Mutating a minibinder against a Dabb family protein

The target was a Dabb family protein from Gemmatimonadota: MIHHVVCFRFKPGTTPEAIAQAAQAVLGMPREIPYIRGIAFGPNLAPNAAEWSHVLLVRLDDMDAVNRYAADPAHVRVVTEVLGPIREARLAVDLEVHA

The starting binder was this: MKEYKNKGDVREIYKMKNKDGNYVYIAFIFDKDDKRPKYAIIFEAKNPNEFNSIQVFKIENEEDFKEVIKIIEELEKKGFKNEEV

Modelled complex:
Amino acid sequence: MIHHVVCFRFKPGTTPEAIAQAAQAVLGMPREIPYIRGIAFGPNLAPNAAEWSHVLLVRLDDMDAVNRYAADPAHVRVVTEVLGPIREARLAVDLEVHA
Amino acid sequence: MKEYKNKGDVREIYKMKNKDGNYVYIAFIFDKDDKRPKYAIIFEAKNPNEFNSIQVFKIENEEDFKEVIKIIEELEKKGFKNEEV
Repeated sequence: MIHHVVCFRFKPGTTPEAIAQAAQAVLGMPREIPYIRGIAFGPNLAPNAAEWSHVLLVRLDDMDAVNRYAADPAHVRVVTEVLGPIREARLAVDLEVHA
Repeated sequence: MKEYKNKGDVREIYKMKNKDGNYVYIAFIFDKDDKRPKYAIIFEAKNPNEFNSIQVFKIENEEDFKEVIKIIEELEKKGFKNEEV
């Protein structure tokens, strides 16, 4: 099992409404990407979060699934049309987790 | 857009469980050759498919690391114990 973790820094002036729209688009991906095992998106509430204000978790079976997910048209659309206009930076970490 | 990828490996993953069957996963992410982790990720879940929270800690110094250790100690006070993997 892979936990695909993505942290975001958004552009200055990004509204809460824009972030909520991005959250809806991201959380909707499993409808078009059925091999997603779990998904969560929200604010990073860690005391020392630094610039990483929001976190996406996508759970996928293995690294092959992560690579398919990255190239999936539904994911590419969300990245280019929704996240891209508002994100300033991202940090991605892939964690192998044994159930 | 700036993109940061952690090229180091996850070296330590802890699975903790309390008496109610709730889980906490703790992952430490190191740069190669570092003794102190660069990031800590704490997941709270009822099961592998149901998440309560995710917190990502940036560790830039010893004080940041001590804060993460304190959070783990508080989890132990709540009855979370390491589960043998």

All structures and effects described here came from computational prediction, and real binding may differ.

The first variant, K2Q/N6R, left the modelled interface about as good as before. The binder's Lys2 had made backbone hydrogen bonds with the target's Glu88 and Arg90, and its Asn6 had done the same with Ala92. The replacements only grazed the target, and binder Glu3 lost its salt bridge to Arg90. New packing by binder Ile13 on Leu95 and Val85 on His98 may have compensated. The starting design remained the baseline.

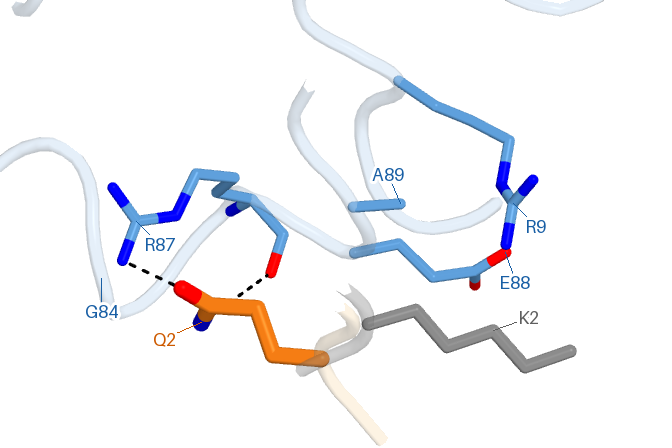
K2Q near target Arg9, Glu88 and Ala89, with the old side chain in gray, the new one in orange and target residues in blue. In every panel, a dashed line is a polar contact in that particular model; the text follows the consensus of the predictions, so the two can differ.

I13R also made little difference and was not kept. Ile13, in the binder's first strand, had only brushed the target's Glu96. Arginine could in principle have paired with that acid, but it found no steady partner.

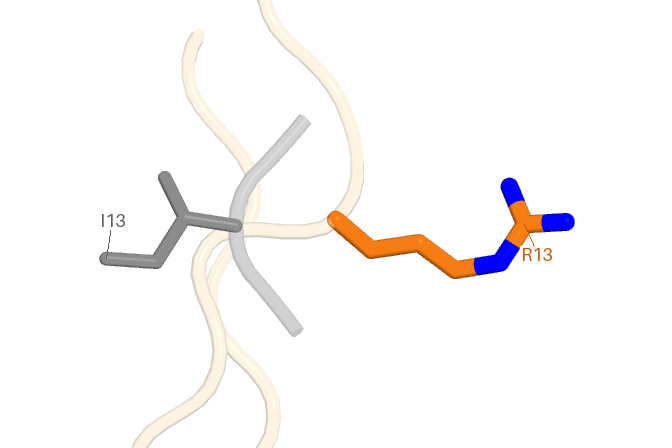
I13R, with the old binder laid onto the new pose and no target residue near enough to draw.

With E3M/I54V/F57I, the modelled interface deteriorated, and the binder could no longer be placed reliably. Its Glu3 had formed the salt bridge with target Arg90. In its fourth strand, Ile54 had rested on the target's Val55 and Leu57, and Phe57 on Ala46, Pro47 and Asn48. Smaller side chains may have left those surfaces poorly covered, though no single mutation could be blamed.

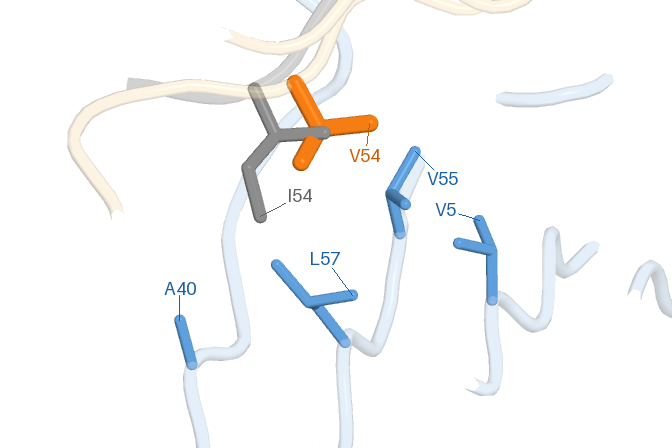
I54V beside target Val5, Ala40, Val55 and Leu57.

G8F/Y25W improved the modelled interface. Gly8, in the binder's opening loop, had made no lasting contact, whereas phenylalanine reached the target's Leu91. In the second strand, tryptophan lay against target Val97, as tyrosine had. Larger aromatic side chains plausibly buried more of these hydrophobic residues, but their separate contributions were unknown. This variant became the baseline.

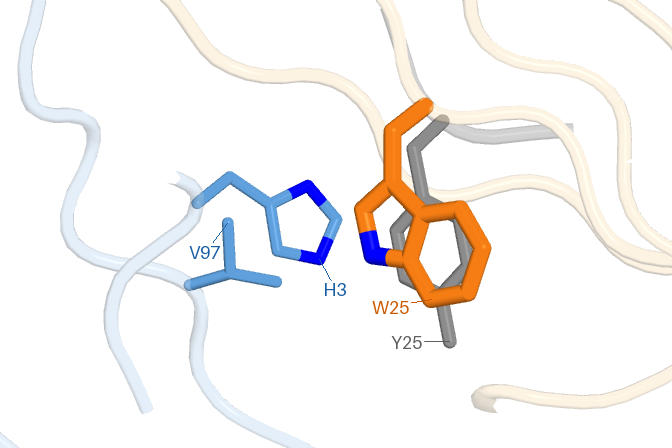
Y25W beside target His3 and Val97.

K5M/A27E/Q55V brought a large deterioration, leaving no trustworthy model of the complex. The binder's Lys5 had sat against the target's Ala92, close to the similarly charged Arg90. Its Ala27 had touched Leu95, and its Gln55 had touched Ala46. Forcing a charged glutamate against a leucine was a plausible cause, although the three mutations were not separated.

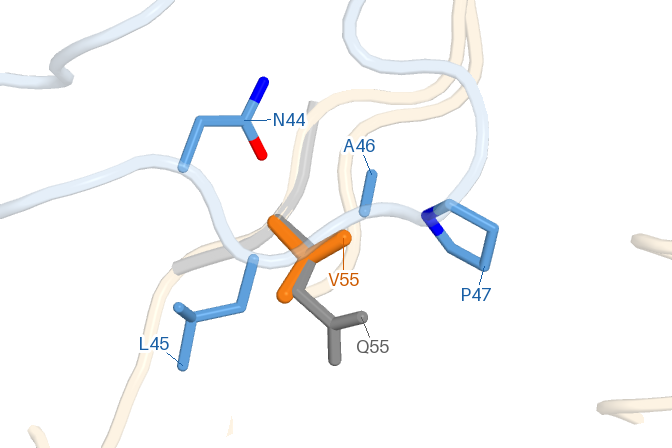
Q55V beside target Asn44, Leu45, Ala46 and Pro47.

The modelled interface deteriorated sharply with K2I/V56N/F57T, and the binder's position became uncertain. Besides altering Lys2 next to target Ala89, this variant put polar side chains at two hydrophobic positions in the fourth strand. Binder Val56 had nestled against the target's Cys7 and Val55, and Phe57 had covered Ala46 through Asn48. Asparagine and threonine probably suited those surfaces poorly.

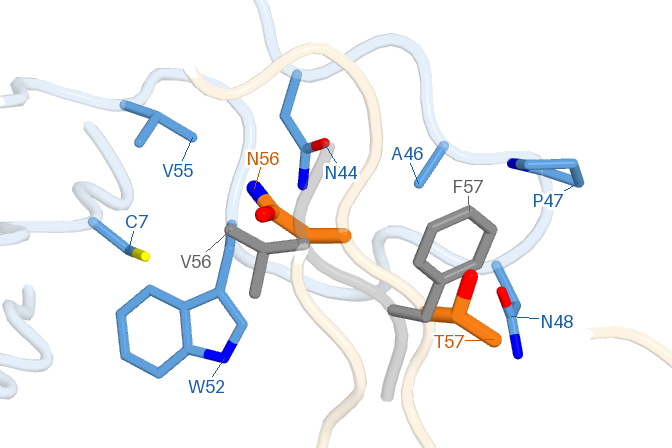
V56N/F57T laid onto the earlier design's pose, near target Cys7, Ala46, Pro47 and Val55.

D64S/E67K had no appreciable effect, and the baseline stayed. Both positions lay in the binder's helix. Serine just skimmed the target's Asn48, as aspartate had, and neither glutamate nor lysine at position 67 engaged the target.

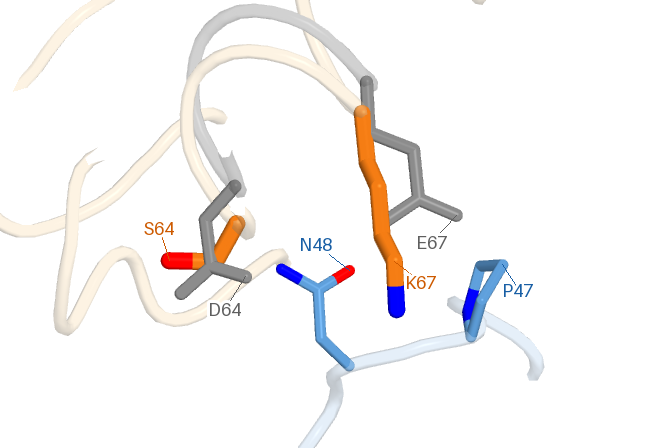
D64S/E67K near target Pro47 and Asn48.

V56P alone made the modelled interface deteriorate severely, with no dependable placement of the binder. Val56 had combined its packing on target Cys7 and Val55 with a backbone hydrogen bond to Asn44. Proline has no amide hydrogen and fits badly in most strands, so it probably disturbed both the backbone and the packing. Both replacements of this valine had now been accompanied by large losses, and here the mutation was isolated.

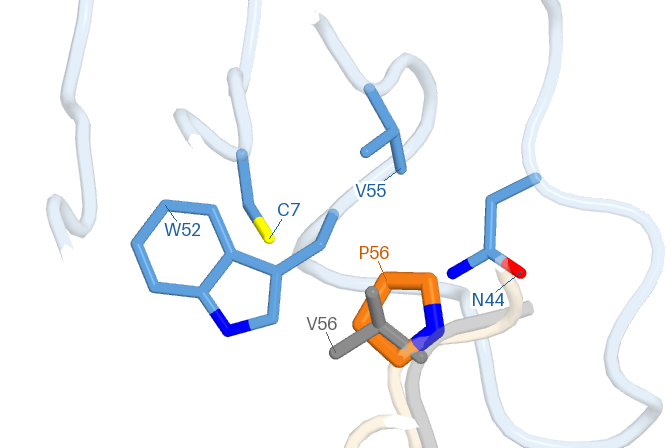
V56P among target Cys7, Asn44, Trp52 and Val55.

K5D/K15E/K58R produced a large improvement in the modelled interface and became the baseline. Where binder Lys5 had placed a positive charge beside the target's Arg90, aspartate formed a salt bridge. At binder position 15, a hydrogen bond moved from the target backbone at His98 to Ala99. Arg58 preserved the lysine's contacts with target Asn48, Ala50 and Glu51. Binder Ile13, Tyr23 and Tyr39 also gained packing on Leu95, Ala99 and Trp52, respectively. Turning repulsion into attraction at Arg90 was an appealing explanation, but the gain belonged to the mutations as a group.

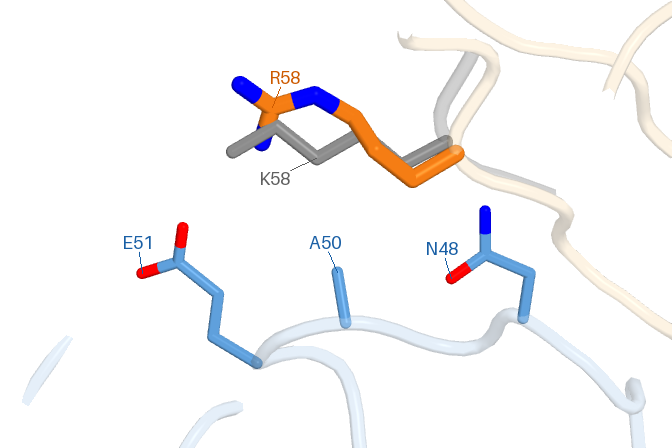
K58R beside target Asn48, Ala50 and Glu51.

With F43I, the modelled interface improved. In the binder's third strand, phenylalanine had touched the target's Val5, Leu57 and Leu95, while isoleucine touched His3 and Leu57. Nearby, binder Phe51 spread onto target Gly38, Ile39 and Ala40, although binder Asn6 lost its hydrogen bonds to Asp94. The smaller, strand-friendly side chain may have let its neighbours settle better against the target's sheet. The mutation was carried into the baseline.

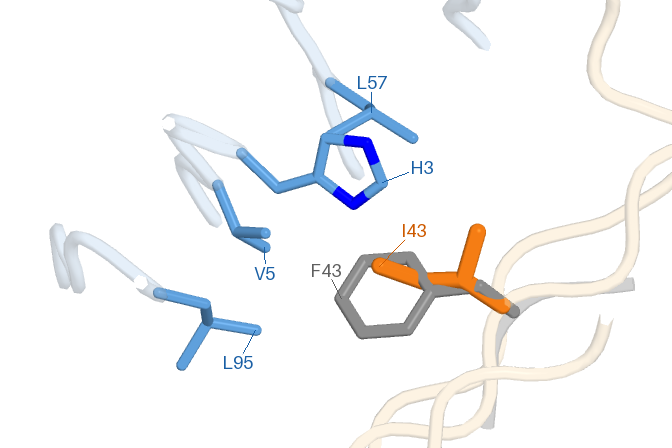
F43I among target His3, Val5, Leu57 and Leu95.

K2L/F8M/P48Y caused the modelled interface to deteriorate. Leucine kept the backbone hydrogen bonds of binder position 2, but methionine at position 8 only grazed the target's Leu91. Tyr48 leaned on target Arg59 without the backbone hydrogen bond that proline had made, and neighbouring binder Asn49 lost its contacts with Arg59 and Arg37. Either the thinner packing or the disturbed loop could have been responsible.

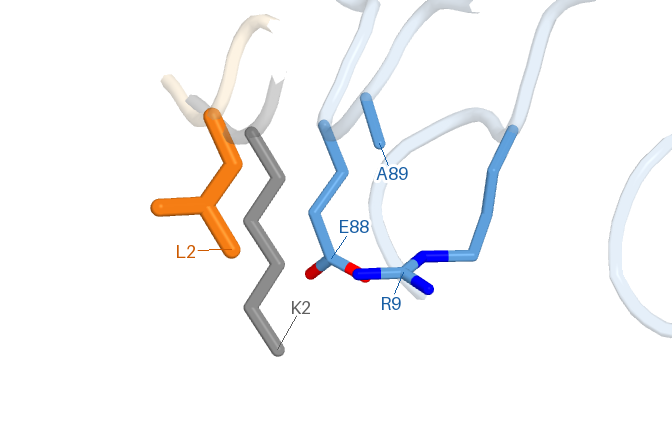
K2L beside target Arg9, Glu88 and Ala89.

F51V/S53G left the modelled interface essentially level and was set aside. Binder Phe51 had spanned a broad patch from the target's His3 to Arg59, of which valine retained only Ala40 and Leu57. Gly53 hardly reached the target, but binder Ile54 gained a backbone hydrogen bond with Leu45, and Gln55 gained packing there. Closer strand pairing may have offset the loss of the ring.

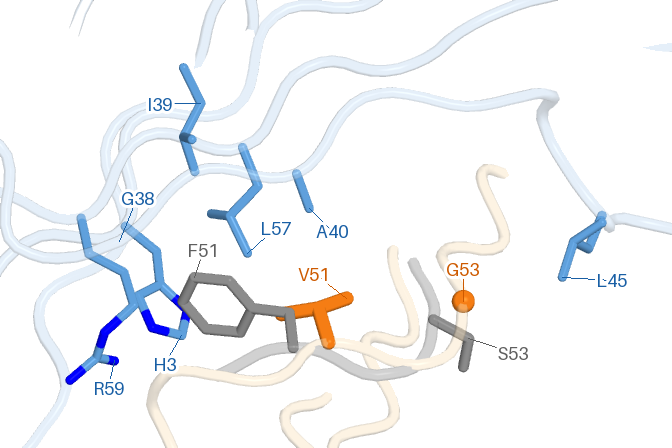
F51V/S53G near target His3, Ala40, Leu45, Leu57 and Arg59.

Y4E/I13M/F57L gave no clear change either. Binder Tyr4 had lain on the target's Trp52 and Leu91 and made a backbone hydrogen bond with Arg90, and glutamate gave up nearly all of this. Met13 still covered target Leu95, and Leu57 of the binder still covered Ala46 and Pro47. An aromatic ring therefore seemed unnecessary at binder position 57.

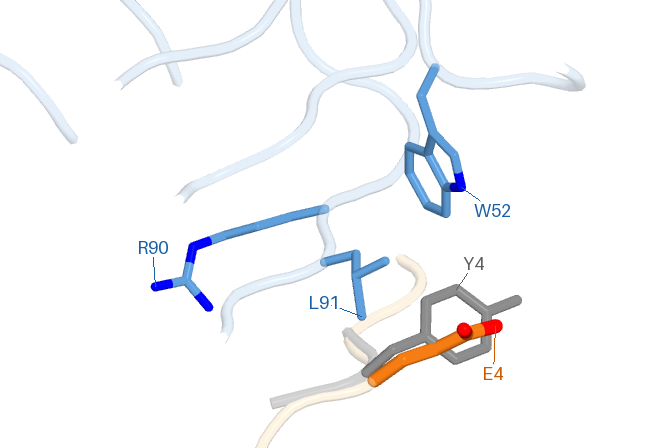
Y4E beside target Trp52, Arg90 and Leu91.

The modelled interface held steady with Q55A/V85R. Alanine at binder position 55 touched the target's Ala46 as glutamine had, suggesting that the amide added little. At the end of the binder chain, Arg85 abandoned the valine's contact with target His98, while binder Glu15 picked up packing on that histidine.

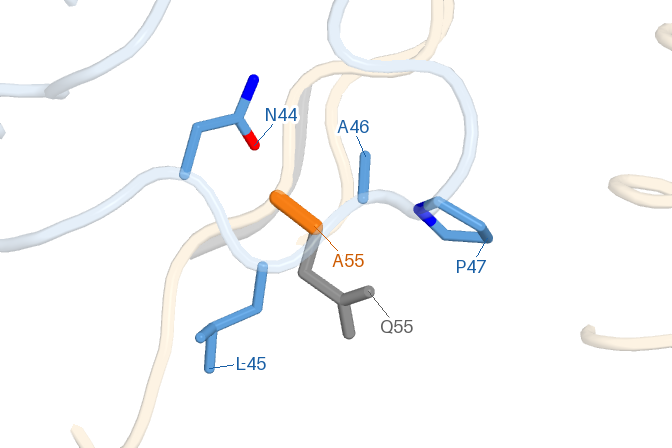
Q55A beside target Asn44, Leu45, Ala46 and Pro47.

I13L neither improved nor harmed the modelled interface noticeably. The binder's side chain shifted from the target's Leu95 to Glu96. Since arginine and methionine had also been tolerated here, the position appeared undemanding.

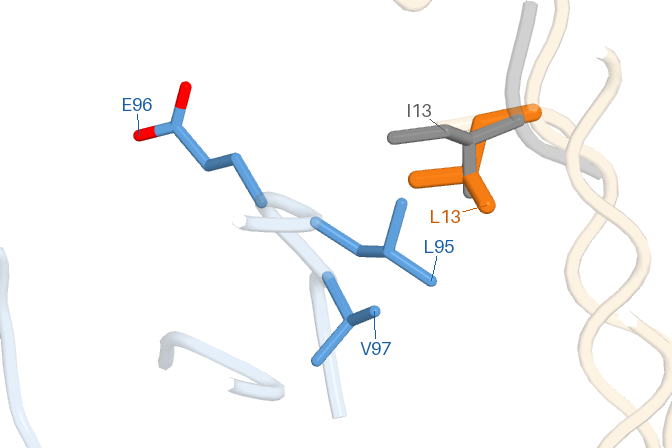
I13L beside target Leu95, Glu96 and Val97.

Q55A/F57Y performed much like the baseline, which was retained. Binder Ala55 again met the target's Ala46, and Tyr57 covered Ala46 and Pro47 just as phenylalanine had. The added hydroxyl brought no new hydrogen bond to the target.

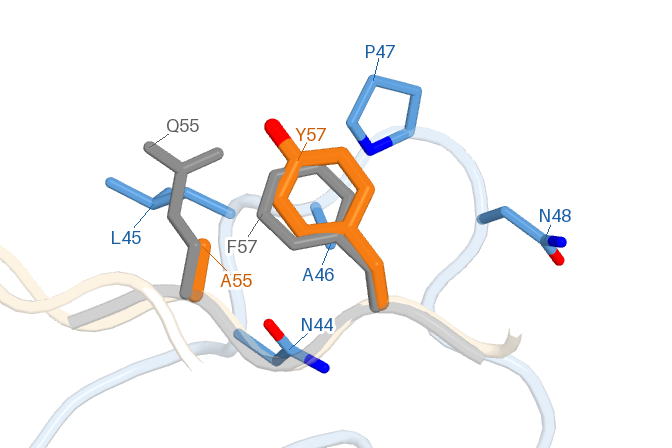
Q55A/F57Y along the target loop from Asn44 to Asn48.

After A27G/P48E/D64S, the modelled interface was about the same. Binder Gly27 lost most of its contact with the target's Leu95, and Ser64 lost the hydrogen bond to Asn48 that aspartate made in this baseline. Glu48 lay against target Arg59 and, unlike the earlier tyrosine, kept the backbone hydrogen bond. That bond may have mattered more than the proline ring. The tolerance of glycine also suggested that any trouble with Glu27 had come from added bulk or charge.

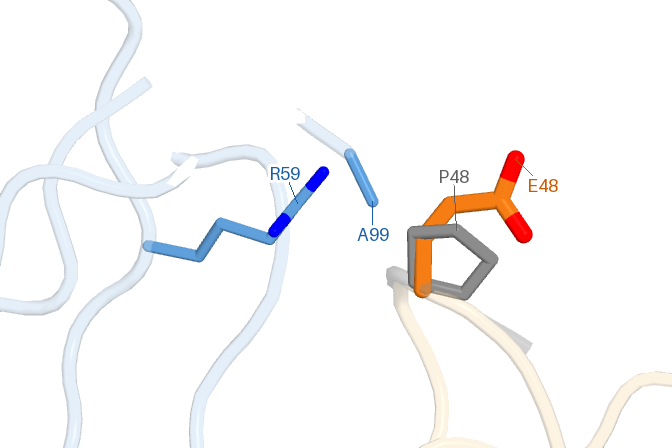
P48E beside target Arg59 and Ala99.

Y4D/E60A barely moved the modelled interface. Aspartate lost the contacts of binder Tyr4 with the target's Trp52, Arg90 and Leu91, and binder Met1 let go of Glu88 and Ala89. Glu60 had scarcely reached target Asn48, so alanine had little to lose. The contacts did not explain why shedding Tyr4 cost so little, but the result agreed with the glutamate variant.

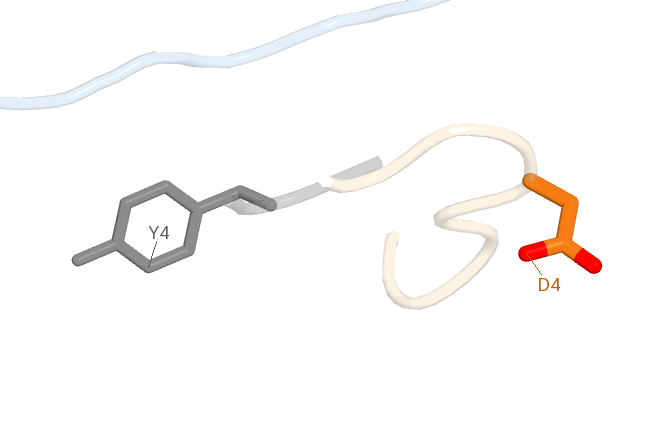
Y4D, with the old binder laid onto the new pose and no target residue close enough to show.

E3Y/N6V/Y23F yielded a modelled interface on a par with the baseline. Binder Glu3 and Asn6 had been marginal contacts in this baseline, whereas Tyr3 hydrogen-bonded to the target's Arg90 and Val6 reached Leu91. Phe23 kept the tyrosine's packing on target Ala99. Meanwhile binder Met1 and Lys2 slipped off Ala89, perhaps cancelling the gains, and the variant was not adopted.

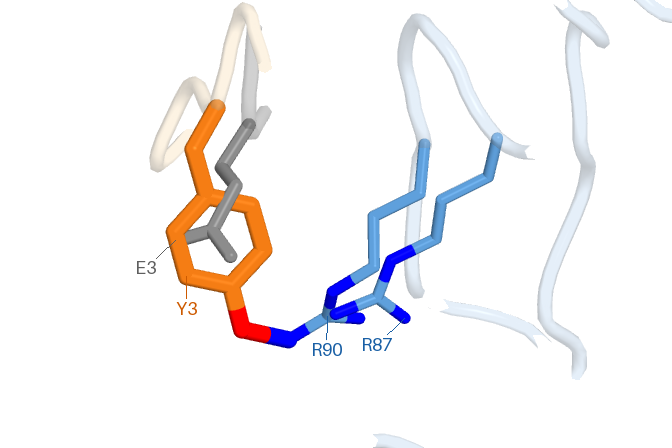
E3Y beside target Arg87 and Arg90.

The best design was therefore the baseline carrying K5D/G8F/K15E/Y25W/F43I/K58R. Its interface was predicted with confidence and was greatly improved over that of the starting design.

Its sequence was: MKEYDNKFDVREIYEMKNKDGNYVWIAFIFDKDDKRPKYAIIIEAKNPNEFNSIQVFRIENEEDFKEVIKIIEELEKKGFKNEEV

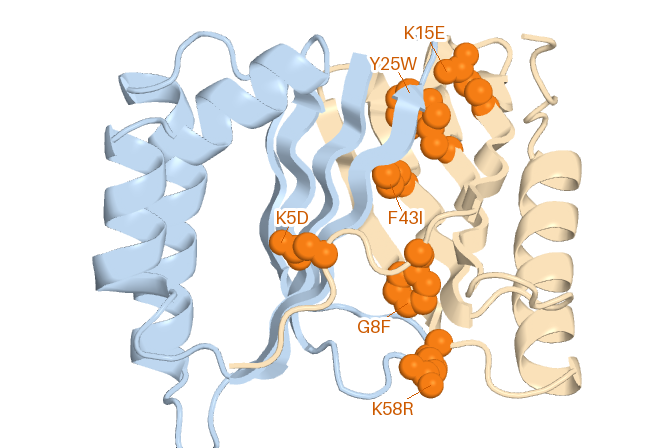
The whole final complex, with the target in pale blue, the binder in pale orange and side chains that differ from the start as orange spheres.

Taken together, the predictions favored a binder that laid hydrophobic side chains across the target's sheet and made backbone hydrogen bonds along its edge. The clearest requirement was at binder position 56, where valine met target Cys7 and Val55 and its backbone bonded to Asn44. Around it, the predictions supported isoleucine at binder position 54 against Val55 and Leu57, and phenylalanine, tyrosine or leucine at 57 over Ala46 and Pro47. At binder position 43, isoleucine was preferred to phenylalanine near the target's His3 and Leu57.

Farther out, the favored combinations put aromatic residues at binder positions 8 and 25, against target Leu91 and Val97, and an aspartate at 5, opposite Arg90. They also included Glu15 by the target's Ala99 and Arg58 by its Asn48, though none of these was tested alone. Keeping the hydrogen bonds from binder positions 48 and 49 to target Arg59 looked prudent, while binder positions 4, 13 and 64 allowed considerable freedom.

Above all, the predictions argued against proline at binder position 56. Less certainly, because other mutations came with them, they disfavored polar or beta-branched replacements for Phe57, a polar residue at 56, a bulky charged residue at 27 facing target Leu95, and a positive charge at 5 facing target Arg90.